# Minibinder variants against the CapF C-terminal domain-containing protein

The target was the capsular polysaccharide assembling protein CapF C-terminal domain-containing protein from the Parcubacteria group.

Target sequence: MRRQKRKVDFKDKRGTIMDIFVGEPYEHCVIVYSNKGSVRGNHFHKKSQQTDFMLSGSMLAYTRKKGSKKIEKFVVRQNDVTHWDKGEAHEFIALEQCAFLSFVNGPRGGDNYENDTFRLKIPLHEQAKKKITDWTVQ

Starting binder sequence: SEELFQKEFAFFTELARELLAAIGSGDERRTQAYGGAFAEFVKAEQRGIPDEAAFDRLVARLRRKYKI

Here is the predicted structure of the unmutated complex.
């Protein structure tokens, strides 16, 4: 294994993201630390499959599966494994300070990630509250 | 130190790969073991691991506790 420099702890008001490995057979692994109340996601990927492991804390997940007319909501708790298919929209809201691992098979890194990231105009939690379904991309 | 950083990174990588393999094989015991070990290691790393001896003791303790 070639050592990769631990590149960019991306940090903002929501917390930190750190790459653990990139370019392996399961192409990417990242750890995401989120402060209470932070919101992440509200997007889908066409080429990426993602498997998450909840290391600590809890978060509220909103999802719309490909082809579904329904937005689902559930709590992700420590030790939960969640699988996110290609085309499945997801949004996470940290219920407390939390951390999760994300194992990704698909494009990652700069433009490769952004070109496969389709951000919804209306947040999934708002769509659920309003009982609407809207795939409009920003 | 550079040597400690390399050891921490190698262990992060080991934990991540073993956890992924356990999830992929449906091995619930190994998933919980590596997931638990990973969670404890992250907490310790966030507090700061002072030296290689402390790192080695931590890893030995985690391997014994989680049977990894």

All structures and binding effects here were computed, not measured, and experiments might show something different.

Trial 1. F5R and R17E were made together in the binder's first helix, where F5 had rested against target R3 and R17 against target F21. The double mutant was predicted to bind less avidly than the parent sequence, at this point the starting design. It had no reliable bound model and was dropped. Either losing an aromatic ring or reversing a charge could have been responsible.

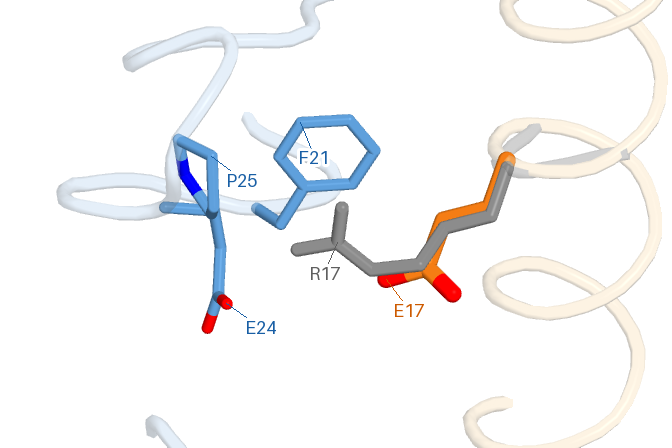
R17E is overlaid on the parent's pose near target F21, E24 and P25, with the old side chain gray, the new one orange and target residues blue. The close-ups each come from a single predicted structure, whose polar contacts are dashed; the description keeps to bonds found in a majority of the models.

Trial 2. E2D shortened a binder residue that grazed target R3, and I23W enlarged one that lay against target F53 and V81. The pair was expected to lower affinity and was not kept. The variant could not be placed with confidence. Tryptophan may have been too bulky for that hydrophobic patch, though E2D could also have contributed.

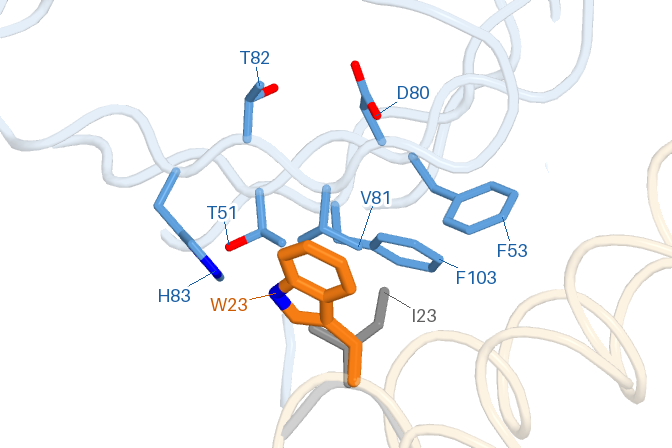
I23W is shown on the parent's pose with target T51, F53, D80, V81, T82, H83 and F103.

Trial 3. L20T and I23L altered neighboring turns of the first helix, where L20 had touched target Y26 and F103, and I23 target F53 and V81. Predicted binding after these swaps was weaker, so the parent sequence stayed. The new contacts were uncertain. Threonine offers aromatic rings less nonpolar surface, and leucine branches differently from isoleucine, so either might have loosened the fit.

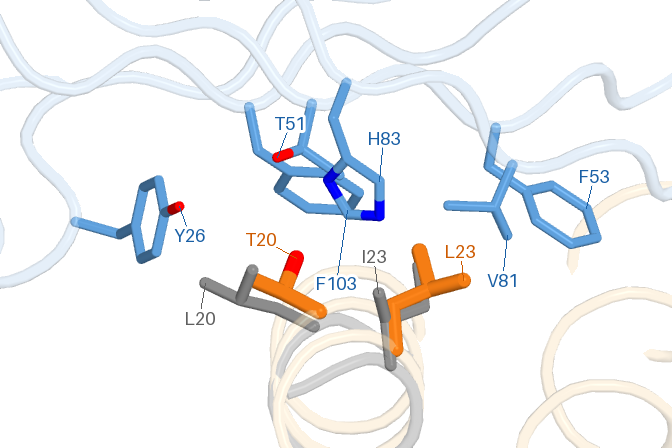
I23L and L20T are overlaid on the parent's pose beside target Y26, T51, F53, V81, H83 and F103.

Trial 4. Q46M replaced a glutamine in the binder's second helix that had leaned on target Y33. Modelled affinity was reduced, and the swap was discarded. No dependable complex emerged. Methionine has a similar length but no amide, which suggested that a polar tip mattered beside the tyrosine.

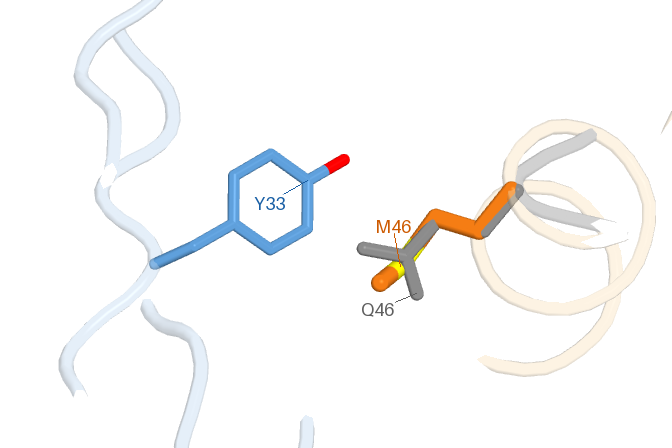
Q46M is shown on the parent's pose next to target Y33.

Trial 5. G24R put a long, positive side chain on the first helix, where glycine had made no lasting contact with the target. The variant's predicted affinity rose far above that of the parent sequence. R24 formed a salt bridge with target E27, while binder V42 lost its packing on target I31, and binder Q46 on target Y33. The new charge pair probably outweighed those losses, and G24R was carried forward.

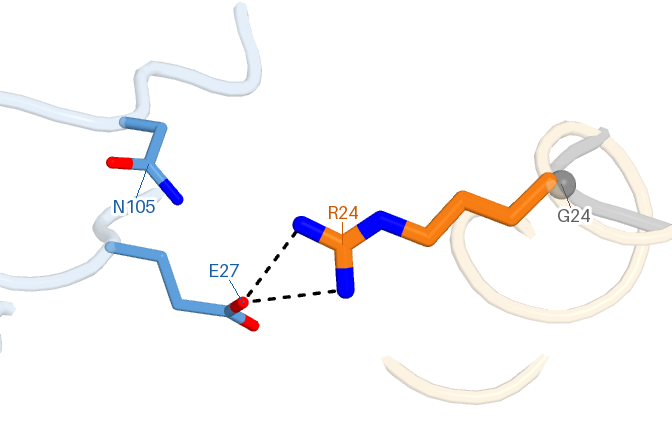
G24R is shown with target E27 and N105.

Trial 6. I23N changed the binder isoleucine that now sat against target T51 and V81. The mutant was predicted to bind far less avidly than the parent sequence and was set aside. Its position on the target was unresolved. A likely reason was that asparagine gave up hydrophobic packing and brought an amide that is costly to bury.

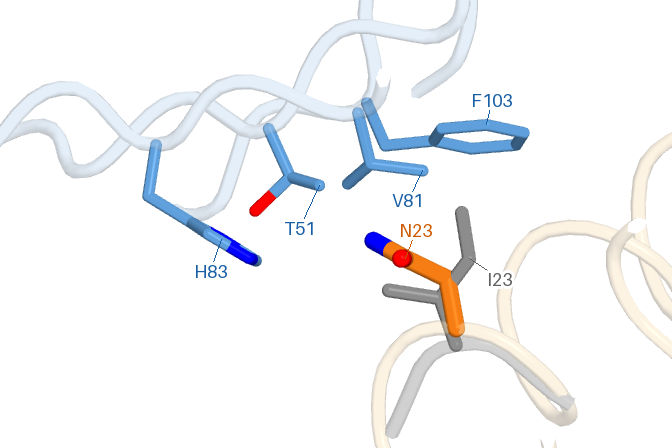
I23N is overlaid on the parent's pose among target T51, V81, H83 and F103.

Trial 7. F12I exchanged a first-helix ring that had lain against target R6 for a smaller, branched side chain. The swap was expected to raise affinity, and it joined the parent sequence. I12 only brushed target I20, and binder F5 and F9 lost contact with target R6, but binder Q46 regained its packing on target Y33 and hydrogen-bonded to it. The local contacts did not explain the gain; less bulk may have let the binder settle differently.

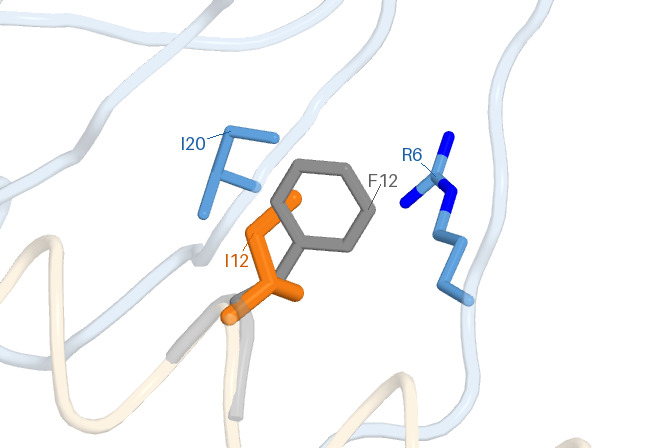
F12I is shown with target R6 and I20.

Trial 8. R24E reversed the charge of the binder residue paired with target E27. Computed binding after the swap was much weaker, and R24 was retained. There was no trustworthy model of the complex, but glutamate presumably replaced attraction with repulsion. Together with the glycine comparison, this argued for a positive charge here.

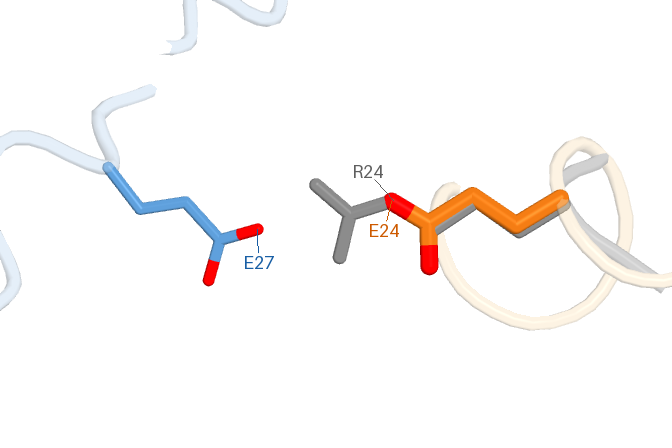
R24E is overlaid on the parent's pose near target E27.

Trial 9. F9I and Q32I changed one residue in each helix. Binder F9 had touched target Q4, and binder Q32 had packed against target N79 while hydrogen-bonding to its backbone. Predicted affinity was sharply reduced, and neither swap was kept. The binding geometry was uncertain. An isoleucine side chain cannot make that hydrogen bond, but this probable cost could not be separated from losing the ring at position 9.

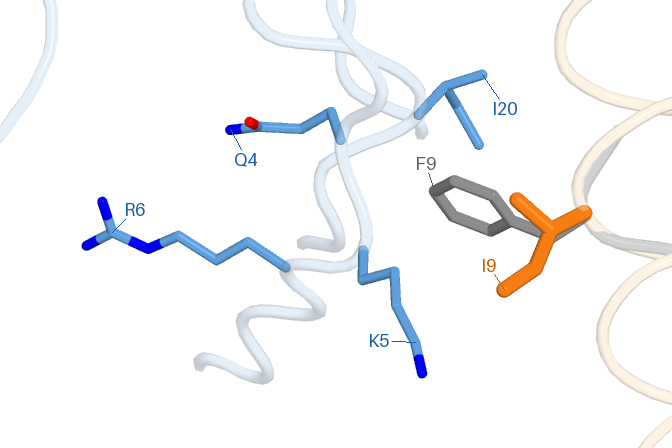
F9I is shown on the parent's pose with target Q4, K5, R6 and I20.

Trial 10. I23K came with F38I in the binder. I23 had contacted target T51 and V81, while F38, on the second helix, had spanned target I20, L55 and L101. The variant's expected affinity sank far below that of the parent sequence, which stayed in place. No convincing bound arrangement was found. Burying a lysine charge, shortening the reach into a hydrophobic patch, or both could have accounted for the drop.

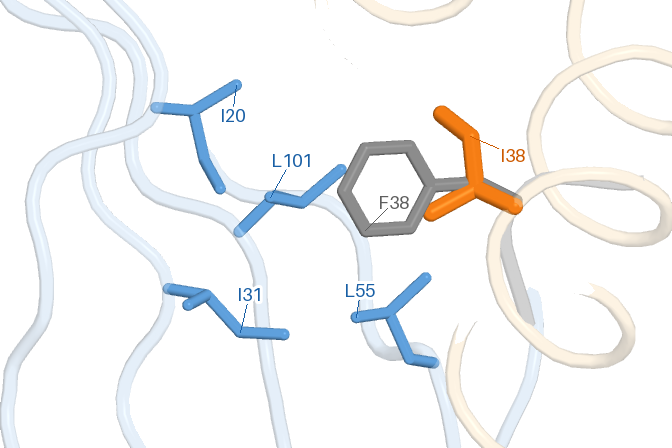
F38I is overlaid on the parent's pose beside target I20, I31, L55 and L101.

Trial 11. I12V and V42S trimmed binder residues that had only grazed the target, the former at I20 and the latter at I31 and Y33. The mutant was predicted to bind much less avidly than the parent sequence and was dropped. It could not be positioned reliably, and such light contacts did not explain so large a loss. Serine is polar and a modest helix former, so the binder's own fold may have suffered.

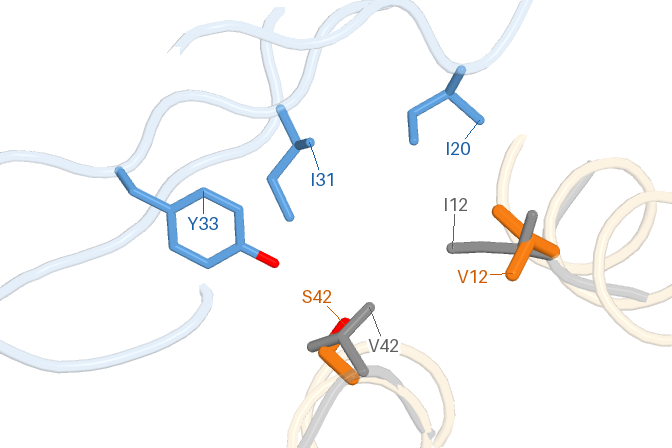
V42S and I12V are shown on the parent's pose with target I20, I31 and Y33.

Trial 12. T13A removed the hydroxyl and a methyl group from a first-helix residue that had lightly touched target I20 and F21. The swap was expected to lower affinity greatly, so T13 stayed. No new contacts could be assigned with confidence. Threonine may have filled a small gap, but its faint contacts left the size of the effect unexplained.

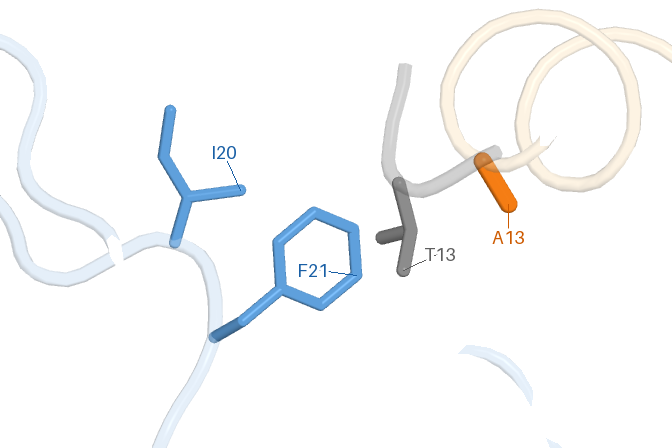
T13A is shown with target I20 and F21.

Trial 13. I12E introduced an acid where the binder's isoleucine had skimmed target I20. Modelled binding after the swap was far weaker, and I12 was retained. The variant had no well-defined placement. A carboxylate was probably ill suited to a nonpolar neighborhood that had accommodated both phenylalanine and isoleucine.

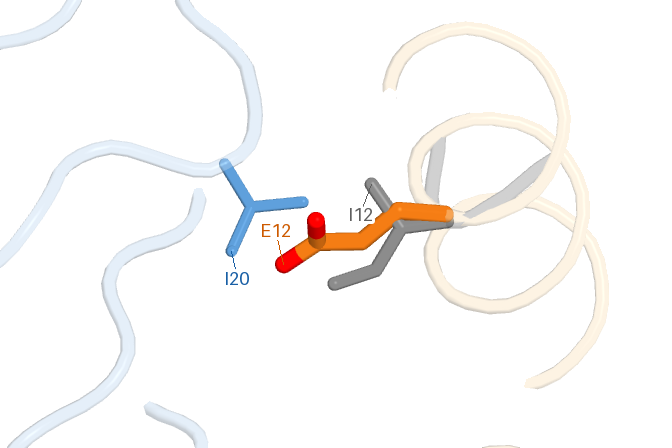
I12E is overlaid on the parent's pose next to target I20.

Trial 14. F5E and F9W were made early in the first helix, where F5 no longer had a steady target contact and F9 lay against target Q4. Predicted affinity improved, and both swaps entered the parent sequence. E5 packed against target K5 and W9 against target R6, while binder I12 gained packing on target R6 and binder T13 on target F21. A broad indole suits arginine and an acid suits a basic loop, so either swap might have helped.

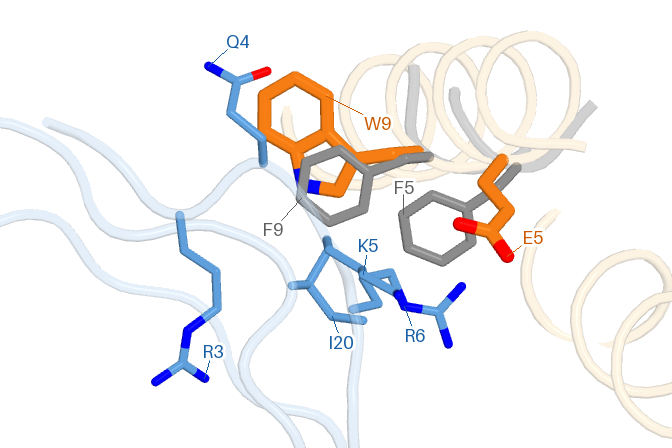
F9W and F5E are shown with target R3, Q4, K5, R6 and I20.

Trial 15. R17D placed a short acid where the binder's arginine had rested on target F21. The variant's computed affinity fell far below that of the parent sequence, and it was not carried forward. Its contacts could not be established. Aspartate probably lacked the reach to cover the ring, and it also favors helices less. The earlier loss with R17E, though confounded by F5R, was consistent with acids being unwelcome here.

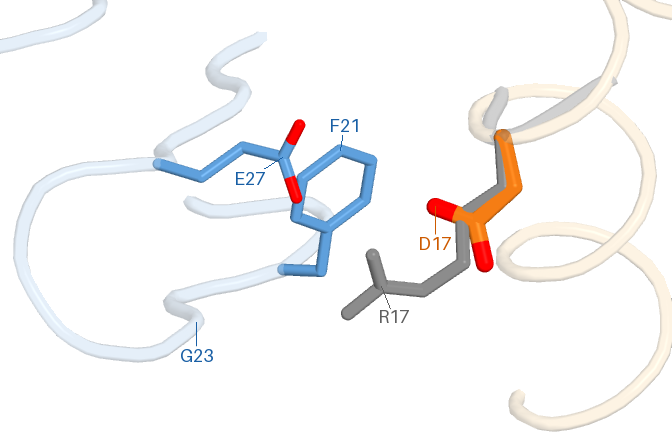
R17D is overlaid on the parent's pose near target F21, G23 and E27.

Trial 16. A16V enlarged a binder residue touching target F21, and F38L shrank the one covering target I20, L55 and L101. The mutant was predicted to bind less avidly than the parent sequence and was not kept. V16 reached target I20, F21, C29, L101 and F103, while L38 held L55 and L101 but lost I20. Elsewhere, binder W9 gained target I20, binder V42 gained target Y33, and binder I23 shifted from target T51 to F53. Binder T13 and L20 lost their packing on target F21 and E27, respectively. Valine's extra contacts may have reflected crowding, or leucine may have filled the ring's space poorly.

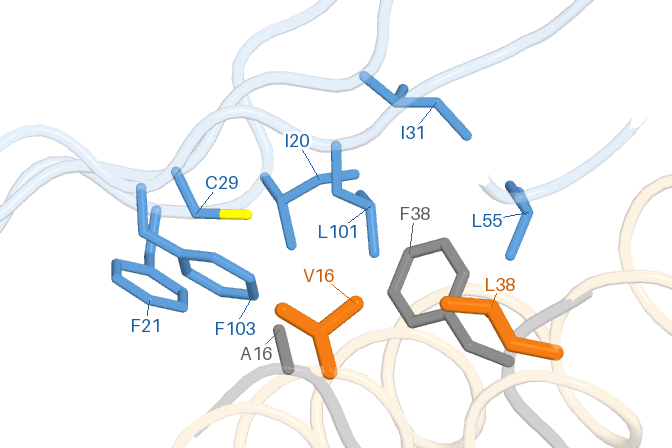
A16V and F38L are shown with target I20, F21, C29, I31, L55, L101 and F103.

The best design of the series carried F5E, F9W, F12I and G24R. It was predicted to bind far more strongly than the start, with a confidently modelled interface.

Final binder sequence: SEELEQKEWAFITELARELLAAIRSGDERRTQAYGGAFAEFVKAEQRGIPDEAAFDRLVARLRRKYKI

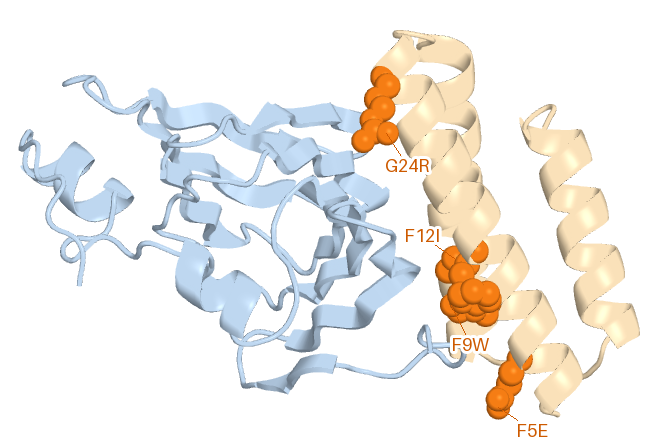
The whole final complex is shown with the target pale blue, the binder pale orange and the side chains that differ from the start as orange spheres.

Overall, the predictions favored a binder that covered the target's strands with closely fitted hydrophobic side chains. Binder A16 met target F21; binder L19, L20 and I23 covered target F53, F103, T51 and V81; and binder F38 and A39 covered target I20, L55 and L101. They preferred isoleucine at binder position 12 to phenylalanine or glutamate, and favored binder T13 and R17 beside target F21.

Around that core, the favored design matched charges and hydrogen-bond partners. The clearest case was binder R24 opposite target E27, followed by the amide of binder Q46 at target Y33. Binder Q32 at target N79, and binder E5 and W9 at the target's basic loop, were supported only by paired swaps, while the salt bridge from binder E45 to target R6 went untested. The predictions argued against acids at binder positions 12, 17 and 24, a polar residue at 23, alanine at 13 and methionine at 46. Less conclusively, they disfavored reshaping I23, enlarging A16 or replacing the ring of F38.